Substitutions in a minibinder against a Myxococcota DjlA domain protein

The target is the co-chaperone DjlA N-terminal domain-containing protein from Myxococcota.

Target sequence: MSGYDTEALTEGQLGALIEIMFLAAFADGEFSAQEQDNFREVVSRLGDSRLTSDVLSGLMLRAAVQLEREGRSARLAAARTELQDLDARRIALALAADVAGADGIESREREQLKETARALEISDAELARLVGQA

Starting binder sequence: SIERIIRRAVSIIFAFYEDEFENGKISYKELLELFFSVIEEEFDDDDSEEIEELKEIIKKAFDEAIKKKKQ

Co-folded model of the target and the binder:
Amino acid sequence: MSGYDTEALTEGQLGALIEIMFLAAFADGEFSAQEQDNFREVVSRLGDSRLTSDVLSGLMLRAAVQLEREGRSARLAAARTELQDLDARRIALALAADVAGADGIESREREQLKETARALEISDAELARLVGQA
Amino acid sequence: SIERIIRRAVSIIFAFYEDEFENGKISYKELLELFFSVIEEEFDDDDSEEIEELKEIIKKAFDEAIKKKKQ
């Protein structure tokens, strides 16, 4: 999970990964300390030198503003447009699951991941395999 | 709402800066100015009233995050 190679991705694709992770941290009105720790840990494990504190701050703040202006569905569609490569989309979904704290996901968090998978054109069956593989 | 979403974003970003903020390597003012510049860049063609409203939301979210850390 933590060994994903993002260096081949464009800056636009990398930004889309961060937005997908940000949207995953956005659960139904609640924001847990665990989700905050997960997000930080995932970014640290990526180790991409382009993800400086300034760049991350800009990406996440922009994502927050755009989420309010356009809505979740539109932002997921925009991320899909940036992520033309299936492998990149699989990485994005795996990172979203990691942020959500995804081992054995039930109910609401699983439903949000299904929405993400659908927007990234990844099947429910593949999502289930991805979440079930530790 | 935009305020709830911004508060969540600030909370996540604050986690990345927690060490630097607590060690004095970055100040509250410097972090706030960084966020304001992002807003101005994102909305350079937008109504200045909307930009100022977003800045107020960000400032309030930072104030709340700082208070929670002291508790």
């Amino acid at each position: 999970m933590s060994g994903y190679d993002t260096e081949a991705l464009t800056e636009g694709q990398l930004g889309a990964l961060i937005e997908i992770m940000f949207l995953a941290a956005f659960a139904d009105g609640e924001f847990s300390a665990q989700e905050q720790d997960n997000f930080r840990e995932v970014v640290s494990r990526l180790g991409d030198s382009r993800l400086t504190s300034d760049v991350l701050s800009g990406l996440m703040l922009r994502a927050a503003v755009q989420l309010e202006r356009e809505g979740r569905s539109a932002r997921l569609a925009a991320a899909r447009t940036e992520l033309q490569d299936l492998d990149a989309r699989r990485i994005a979904l795996a990172l979203a699951a990691d942020v959500a704290g995804a081992d054995g996901i039930e109910s609401r968090e699983r439903e949000q991941l299904k929405e993400t998978a659908r927007a990234l054109e990844i099947s429910d069956a593949e999502l289930a395999r991805l979440v079930g593989q530790a | 709402s935009i305020e709830r979403i911004i508060r969540r974003a600030v909370s996540i970003i604050f986690a990345f800066y927690e060490d630097e903020f607590e060690n004095g390597k970055i100040s509250y003012k410097e972090l706030l100015e960084l966020f304001f510049s992002v807003i101005e860049e994102e909305f350079d063609d937008d109504d200045s009233e909307e930009i100022e409203e977003l800045k107020e939301i960000i400032k309030k979210a930072f104030d709340e995050a700082i208070k929670k850390k002291k508790q």

Every structure and binding effect described here is a computed prediction, and none has been measured.

1. The starting binder serves as the reference. I13M replaces an isoleucine in its first helix that rests against target S57 and M60. The variant is predicted to keep the affinity of the reference. Methionine retains those contacts and also reaches target L61, which suggests that either nonpolar side chain covers this patch adequately. The reference stays the same.

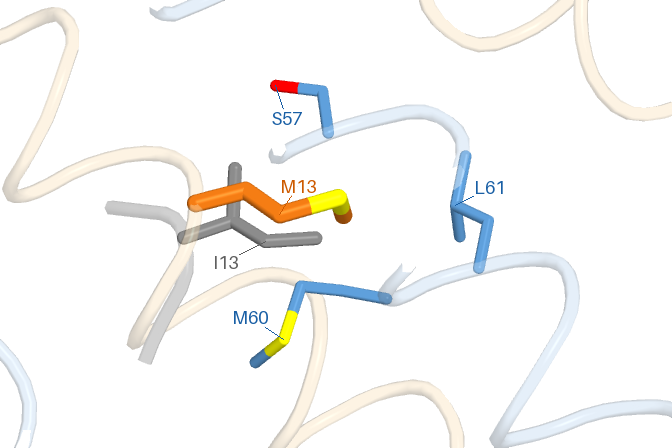
Binder I13M beside target S57, M60 and L61, with the old side chain in gray, the new one in orange and target residues in blue. Dashes in these pictures mark polar contacts in a single prediction; the text goes by what most predictions agree on, which may be fewer bonds.

2. I5H changes a first-helix isoleucine that lies against target F26, A64, L67 and E68. Per the model, binding moves neither up nor down, so I5 stays. Histidine gives up E68 but still meets the three nonpolar residues, and its flat ring probably supplies enough surface to stand in for isoleucine.

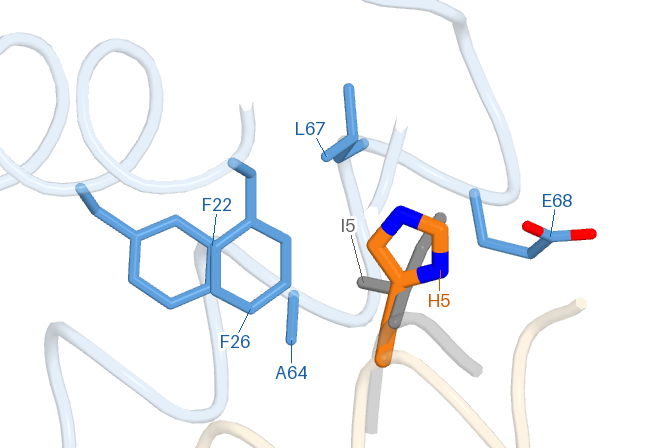
Binder I5H among target F22, F26, A64, L67 and E68.

3. F43I removes an aromatic ring in the second helix that contacts target V65 and R69. The substitution appears inconsequential for predicted binding and is not kept. Isoleucine reaches only R69, so the ring's contact with V65 seems dispensable in this design.

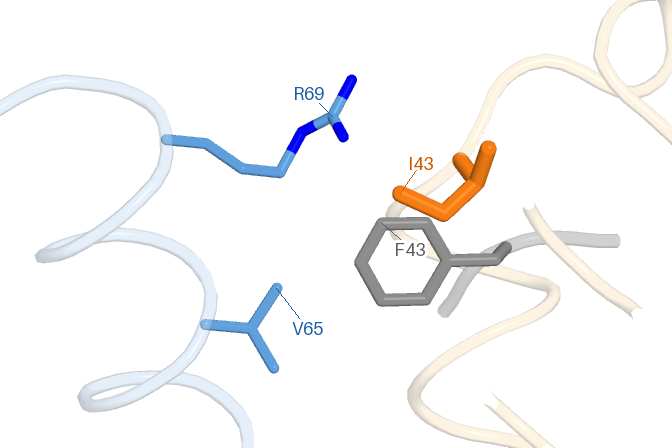
Binder F43I next to target V65 and R69.

4. V38L lengthens a second-helix side chain that sits against target G58 and L61. The computed verdict is essentially unchanged binding, and V38 stays. Leucine keeps G58 and trades L61 for target S57, plausibly exchanging one small contact surface for another of similar worth.

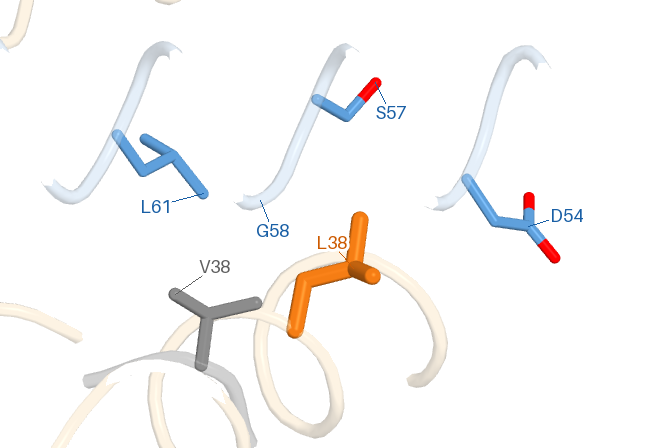
Binder V38L with target D54, S57, G58 and L61.

5. A15Y puts a large aromatic residue in the first helix, where alanine only grazes target Q36 and R40. With A15Y, predicted binding holds steady, and the reference is retained. Tyrosine leans on both residues and hydrogen bonds to target D37. Meanwhile, binder F16 loses target M60 and binder Y17 loses hydrogen bonds to target S53 and S57, so gains and losses may cancel.

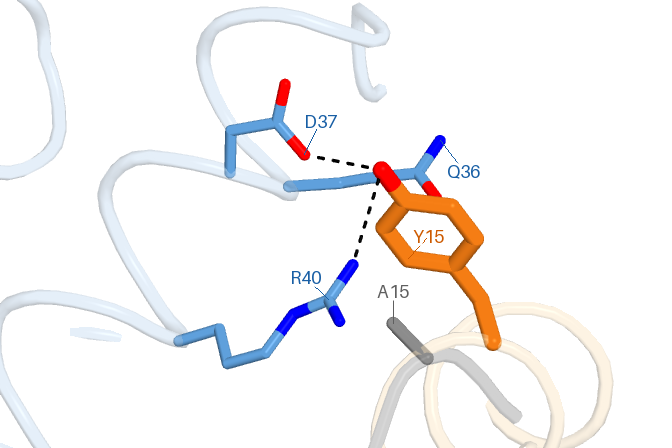
Binder A15Y near target Q36, D37 and R40.

6. I6K introduces a positive charge at a first-helix position in marginal contact with target L61, A64 and V65. With I6K in place, the target is predicted to be engaged far worse than by the reference, and the variant is dropped. The model cannot place this binder reliably, leaving no new contacts to interpret. Lysine may be costly to bury near that nonpolar surface, or it may disturb the binder's own fold.

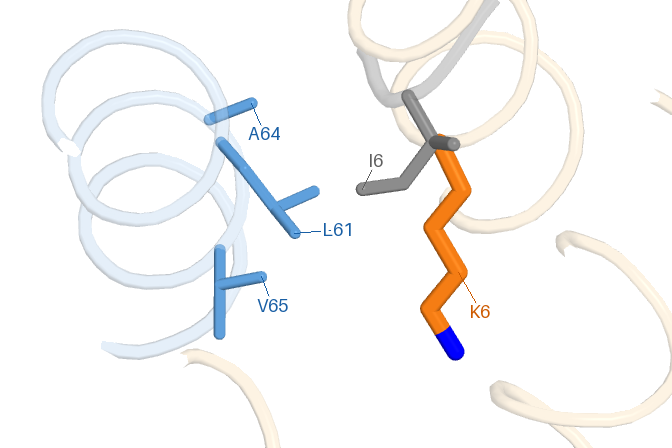
Binder I6K with target L61, A64 and V65.

7. Y17M replaces a first-helix tyrosine that touches target S53 and hydrogen bonds to its backbone, as well as to target D54 and S57. The variant is expected to gain a great deal of affinity and becomes the reference. Methionine simply rests on S53, while new contacts form between binder I26 and target D54, binder L34 and target G58, and binder E42 and target V65. A slimmer, flexible side chain may let the binder's loop and second helix settle closer. Hydrogen bonds can be cheap to lose when water can replace them.

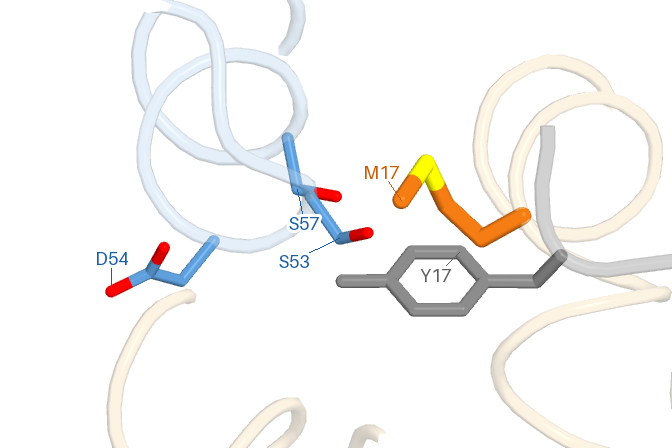
Binder Y17M beside target S53, D54 and S57.

8. On the reference carrying M17, I12F enlarges a first-helix residue that contacts target F26, F31 and Q36. Modelled binding stays about level, so I12 remains. Phenylalanine keeps these partners and adds target F22, A25, F39 and M60. The contacts do not explain why this wider nonpolar footprint brings no benefit.

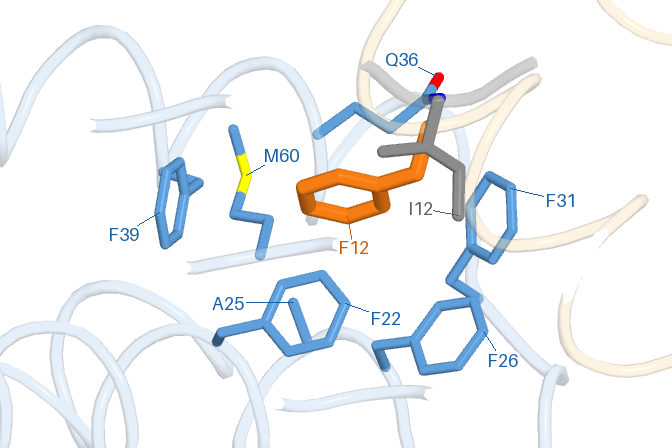
Binder I12F among target F22, A25, F26, F31, Q36, F39 and M60.

9. E42Q neutralizes a second-helix glutamate that forms a salt bridge with target R62. The glutamate also touches target V65 and Q66, hydrogen bonds to Q66, makes a backbone hydrogen bond with target R69 and lies near the like charge of target E70. The substitution appears detrimental to predicted binding and is set aside. Glutamine preserves the packing and hydrogen bonds but cannot form the salt bridge, and the one between binder D46 and target R69 also disappears. The attraction to R62 probably outweighs any repulsion from E70.

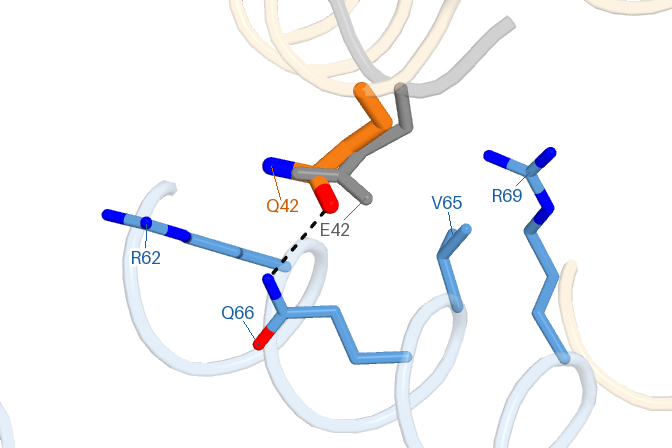
Binder E42Q with target R62, V65, Q66 and R69.

10. E42A cuts the same glutamate back to a methyl group, removing the atoms that reach target R62, V65 and Q66. The model's verdict is reduced binding, and E42 stays. Only the backbone hydrogen bond with target R69 survives. Since glutamine and alanine both fall short despite their different sizes, the missing negative charge is the likeliest common cause.

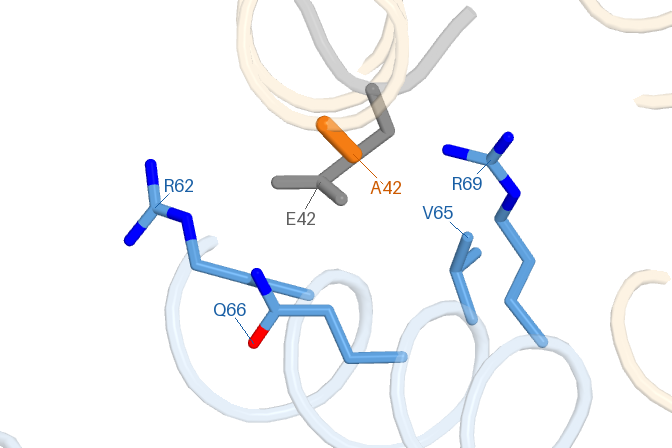
Binder E42A with target R62, V65, Q66 and R69.

11. V38R places a long, positive side chain where valine now contacts target L61 and R62. With V38R, predicted binding weakens sharply, and the variant is discarded. Arginine lies over target G58 and engages target D54 through a salt bridge and a hydrogen bond to its backbone. Binder I26 loses D54, and contacts along the first helix rearrange. Because leucine is tolerated here in variant 4, arginine's charge and length beside R62 may be pushing the binder into a poorer fit.

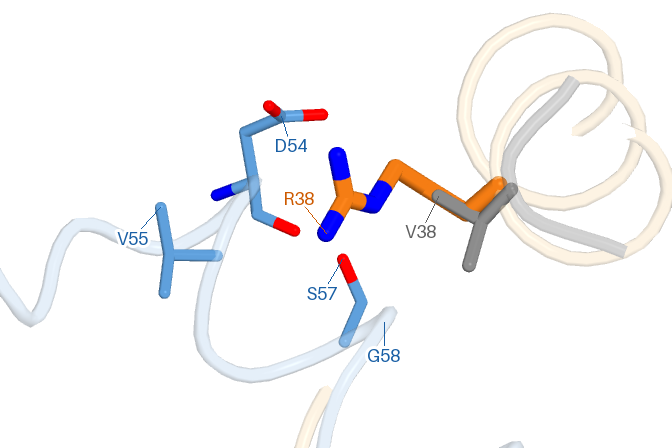
Binder V38R near target D54, V55, S57 and G58, with the old binder laid onto the new pose.

12. F16V shrinks a first-helix residue that lies against target F39 and R40. With F16V in place, the modelled target is engaged about as well as by the reference, which keeps F16. Valine contacts target Q36, F39 and M60 and makes a backbone hydrogen bond with R40. A smaller nonpolar side chain therefore seems sufficient here.

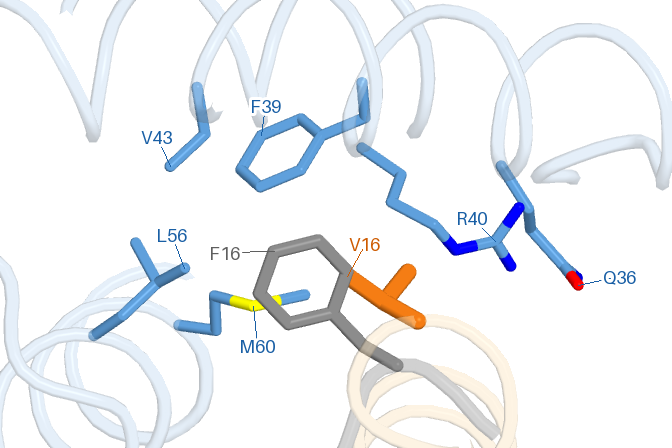
Binder F16V among target Q36, F39, R40, V43, L56 and M60.

13. A15E puts a negative charge in place of the alanine that lightly brushes target Q36 and R40. The variant is predicted to gain affinity and becomes the reference. Glutamate hydrogen bonds to Q36, while binder I12 loses its contact with that residue. A carboxylate is a good acceptor for the glutamine amide, which may explain a benefit that tyrosine does not give in variant 5. The positive charge of R40 might also help, though no salt bridge to it appears.

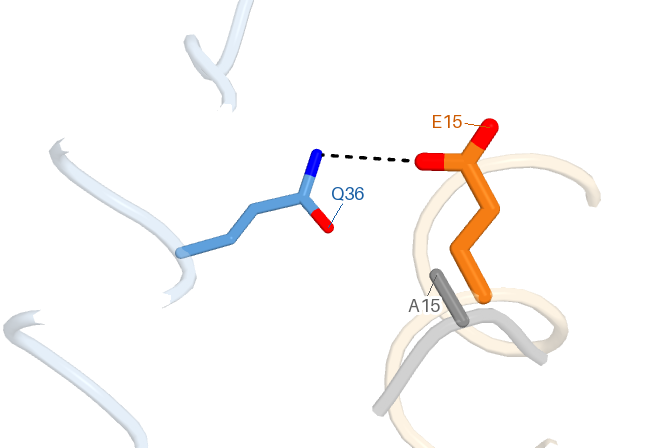
Binder A15E beside target Q36.

14. On the reference carrying E15 and M17, E15M exchanges the glutamate that hydrogen bonds to target Q36 for a nonpolar residue of similar length. Per the model, binding moves steeply downward, so E15 stays. Methionine touches Q36 and makes a backbone hydrogen bond with target R40, but the hydrogen bond to Q36 is gone. Binder R4 also loses its salt bridge and hydrogen bond to target D28. These polar losses together may account for the size of the drop.

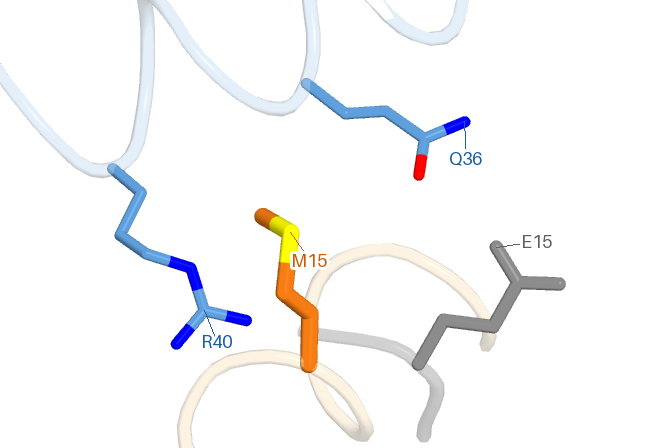
Binder E15M beside target Q36 and R40.

15. R8Q replaces a first-helix arginine that forms a salt bridge with target E30, lies against target G29 and hydrogen bonds to that glycine's backbone. In the prediction, R8Q appears strongly detrimental to binding, and it is not kept. Glutamine contacts only target F26, and the salt bridge from binder R4 to target D28 is lost too. Arginine's reach and charge probably anchor the helix to this acidic target loop.

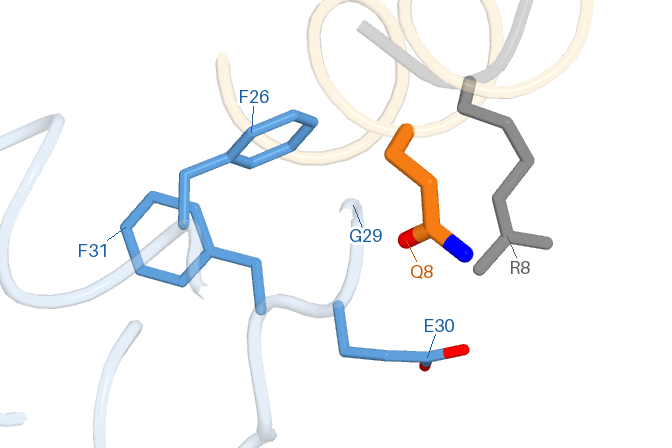
Binder R8Q with target F26, G29, E30 and F31.

16. I2W puts a bulky ring near the start of the first helix, where isoleucine meets target V65 and E68. The computed verdict is greatly reduced binding, and I2 stays. Tryptophan keeps both partners and adds target R69. However, binder R4 loses its salt bridge to target D28, and binder M17 and I26 lose target L56 and D54, respectively. Such scattered losses suggest that the extra bulk shifts the whole binder.

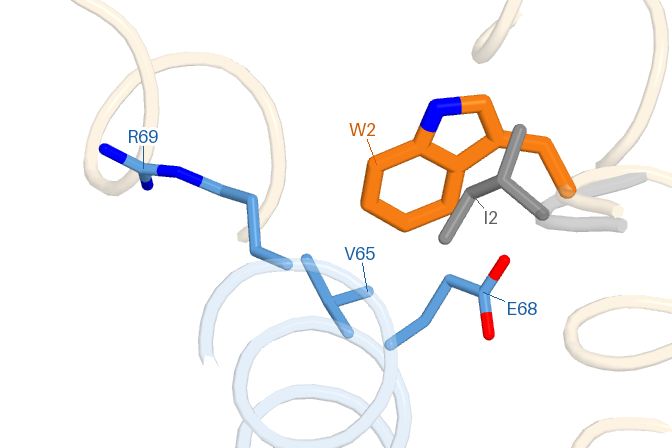
Binder I2W next to target V65, E68 and R69.

17. L54F alters a leucine in the binder's third helix that has no consistent contact with the target. With L54F, binding is expected to hold steady, and the reference is unchanged. Phenylalanine makes no lasting contact either, and its position away from the interface probably explains the tolerance.

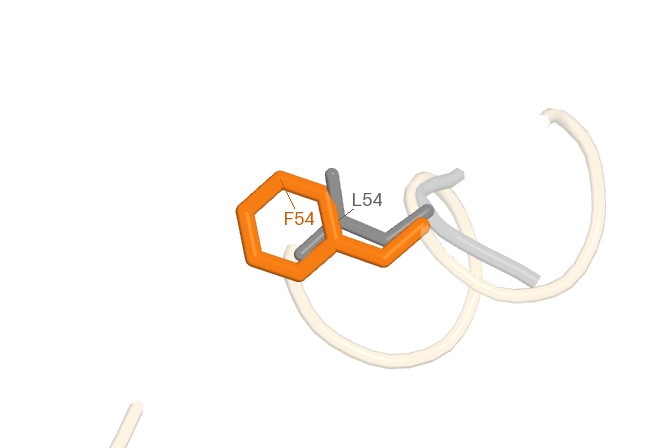
Binder L54F, with no target residue close enough to be drawn.

18. I6V shortens the first-helix isoleucine that now only skims target V65. With I6V in place, the target is predicted to be engaged about as well as by the reference, so I6 remains. Valine skims V65 in the same way. Set beside I6K, this suggests that nonpolar character matters more here than exact size. The salt bridge from binder D46 to target R69 disappears at no evident cost, which supports target R62 as the more important loss in variant 9.

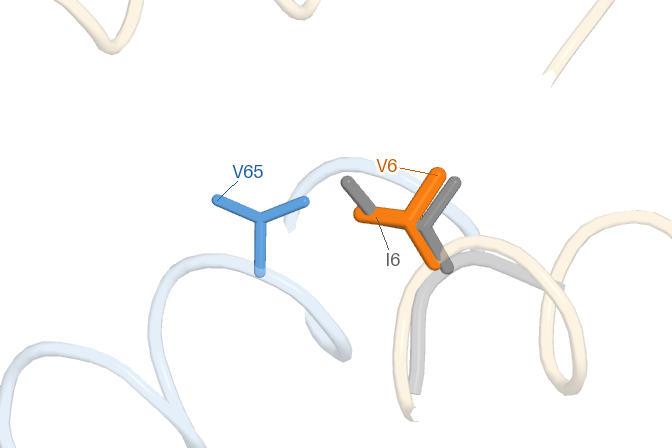
Binder I6V next to target V65.

The best design overall is variant 13, which carries Y17M and A15E. It is predicted to bind far better than the starting binder, and its interface is modelled with confidence.

Final binder sequence: SIERIIRRAVSIIFEFMEDEFENGKISYKELLELFFSVIEEEFDDDDSEEIEELKEIIKKAFDEAIKKKKQ

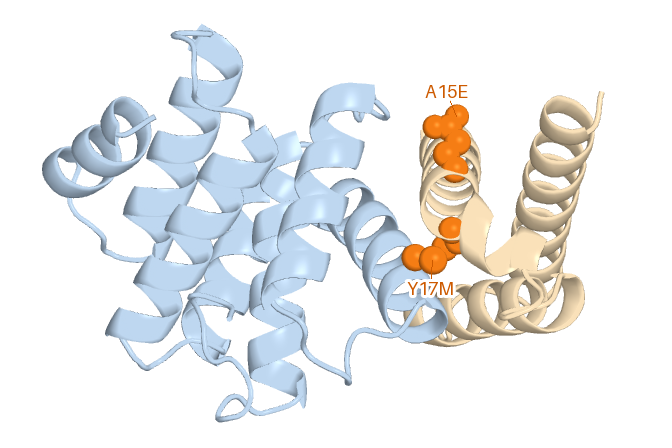
The whole final complex, with the target in pale blue, the binder in pale orange and the side chains from A15E and Y17M as orange spheres.

Against this target, the predictions favor a nonpolar binding face bordered by well-matched polar groups. Binder I5, I12, I13 and F16 cover target F26, F31, F39, M60 and A64, while binder L34, F35 and V38 lie along the target helix around S57, G58 and L61. Several of these positions tolerate changes in size, but added contacts alone bring no predicted gain. At binder position 17, near target S53, flexible methionine is strongly preferred to tyrosine.

Around that face, the predictions favor arginine at binder position 8 for target G29 and E30, glutamate at 15 for target Q36, and glutamate at 42 for target R62. The salt bridge from binder R4 to target D28 also looks worth preserving, since several much poorer variants lose it, although none tests it alone. The changes to avoid are neutralizing binder positions 8, 15 or 42, placing a long, positive side chain at 6 or 38, and crowding position 2 with a residue as large as tryptophan.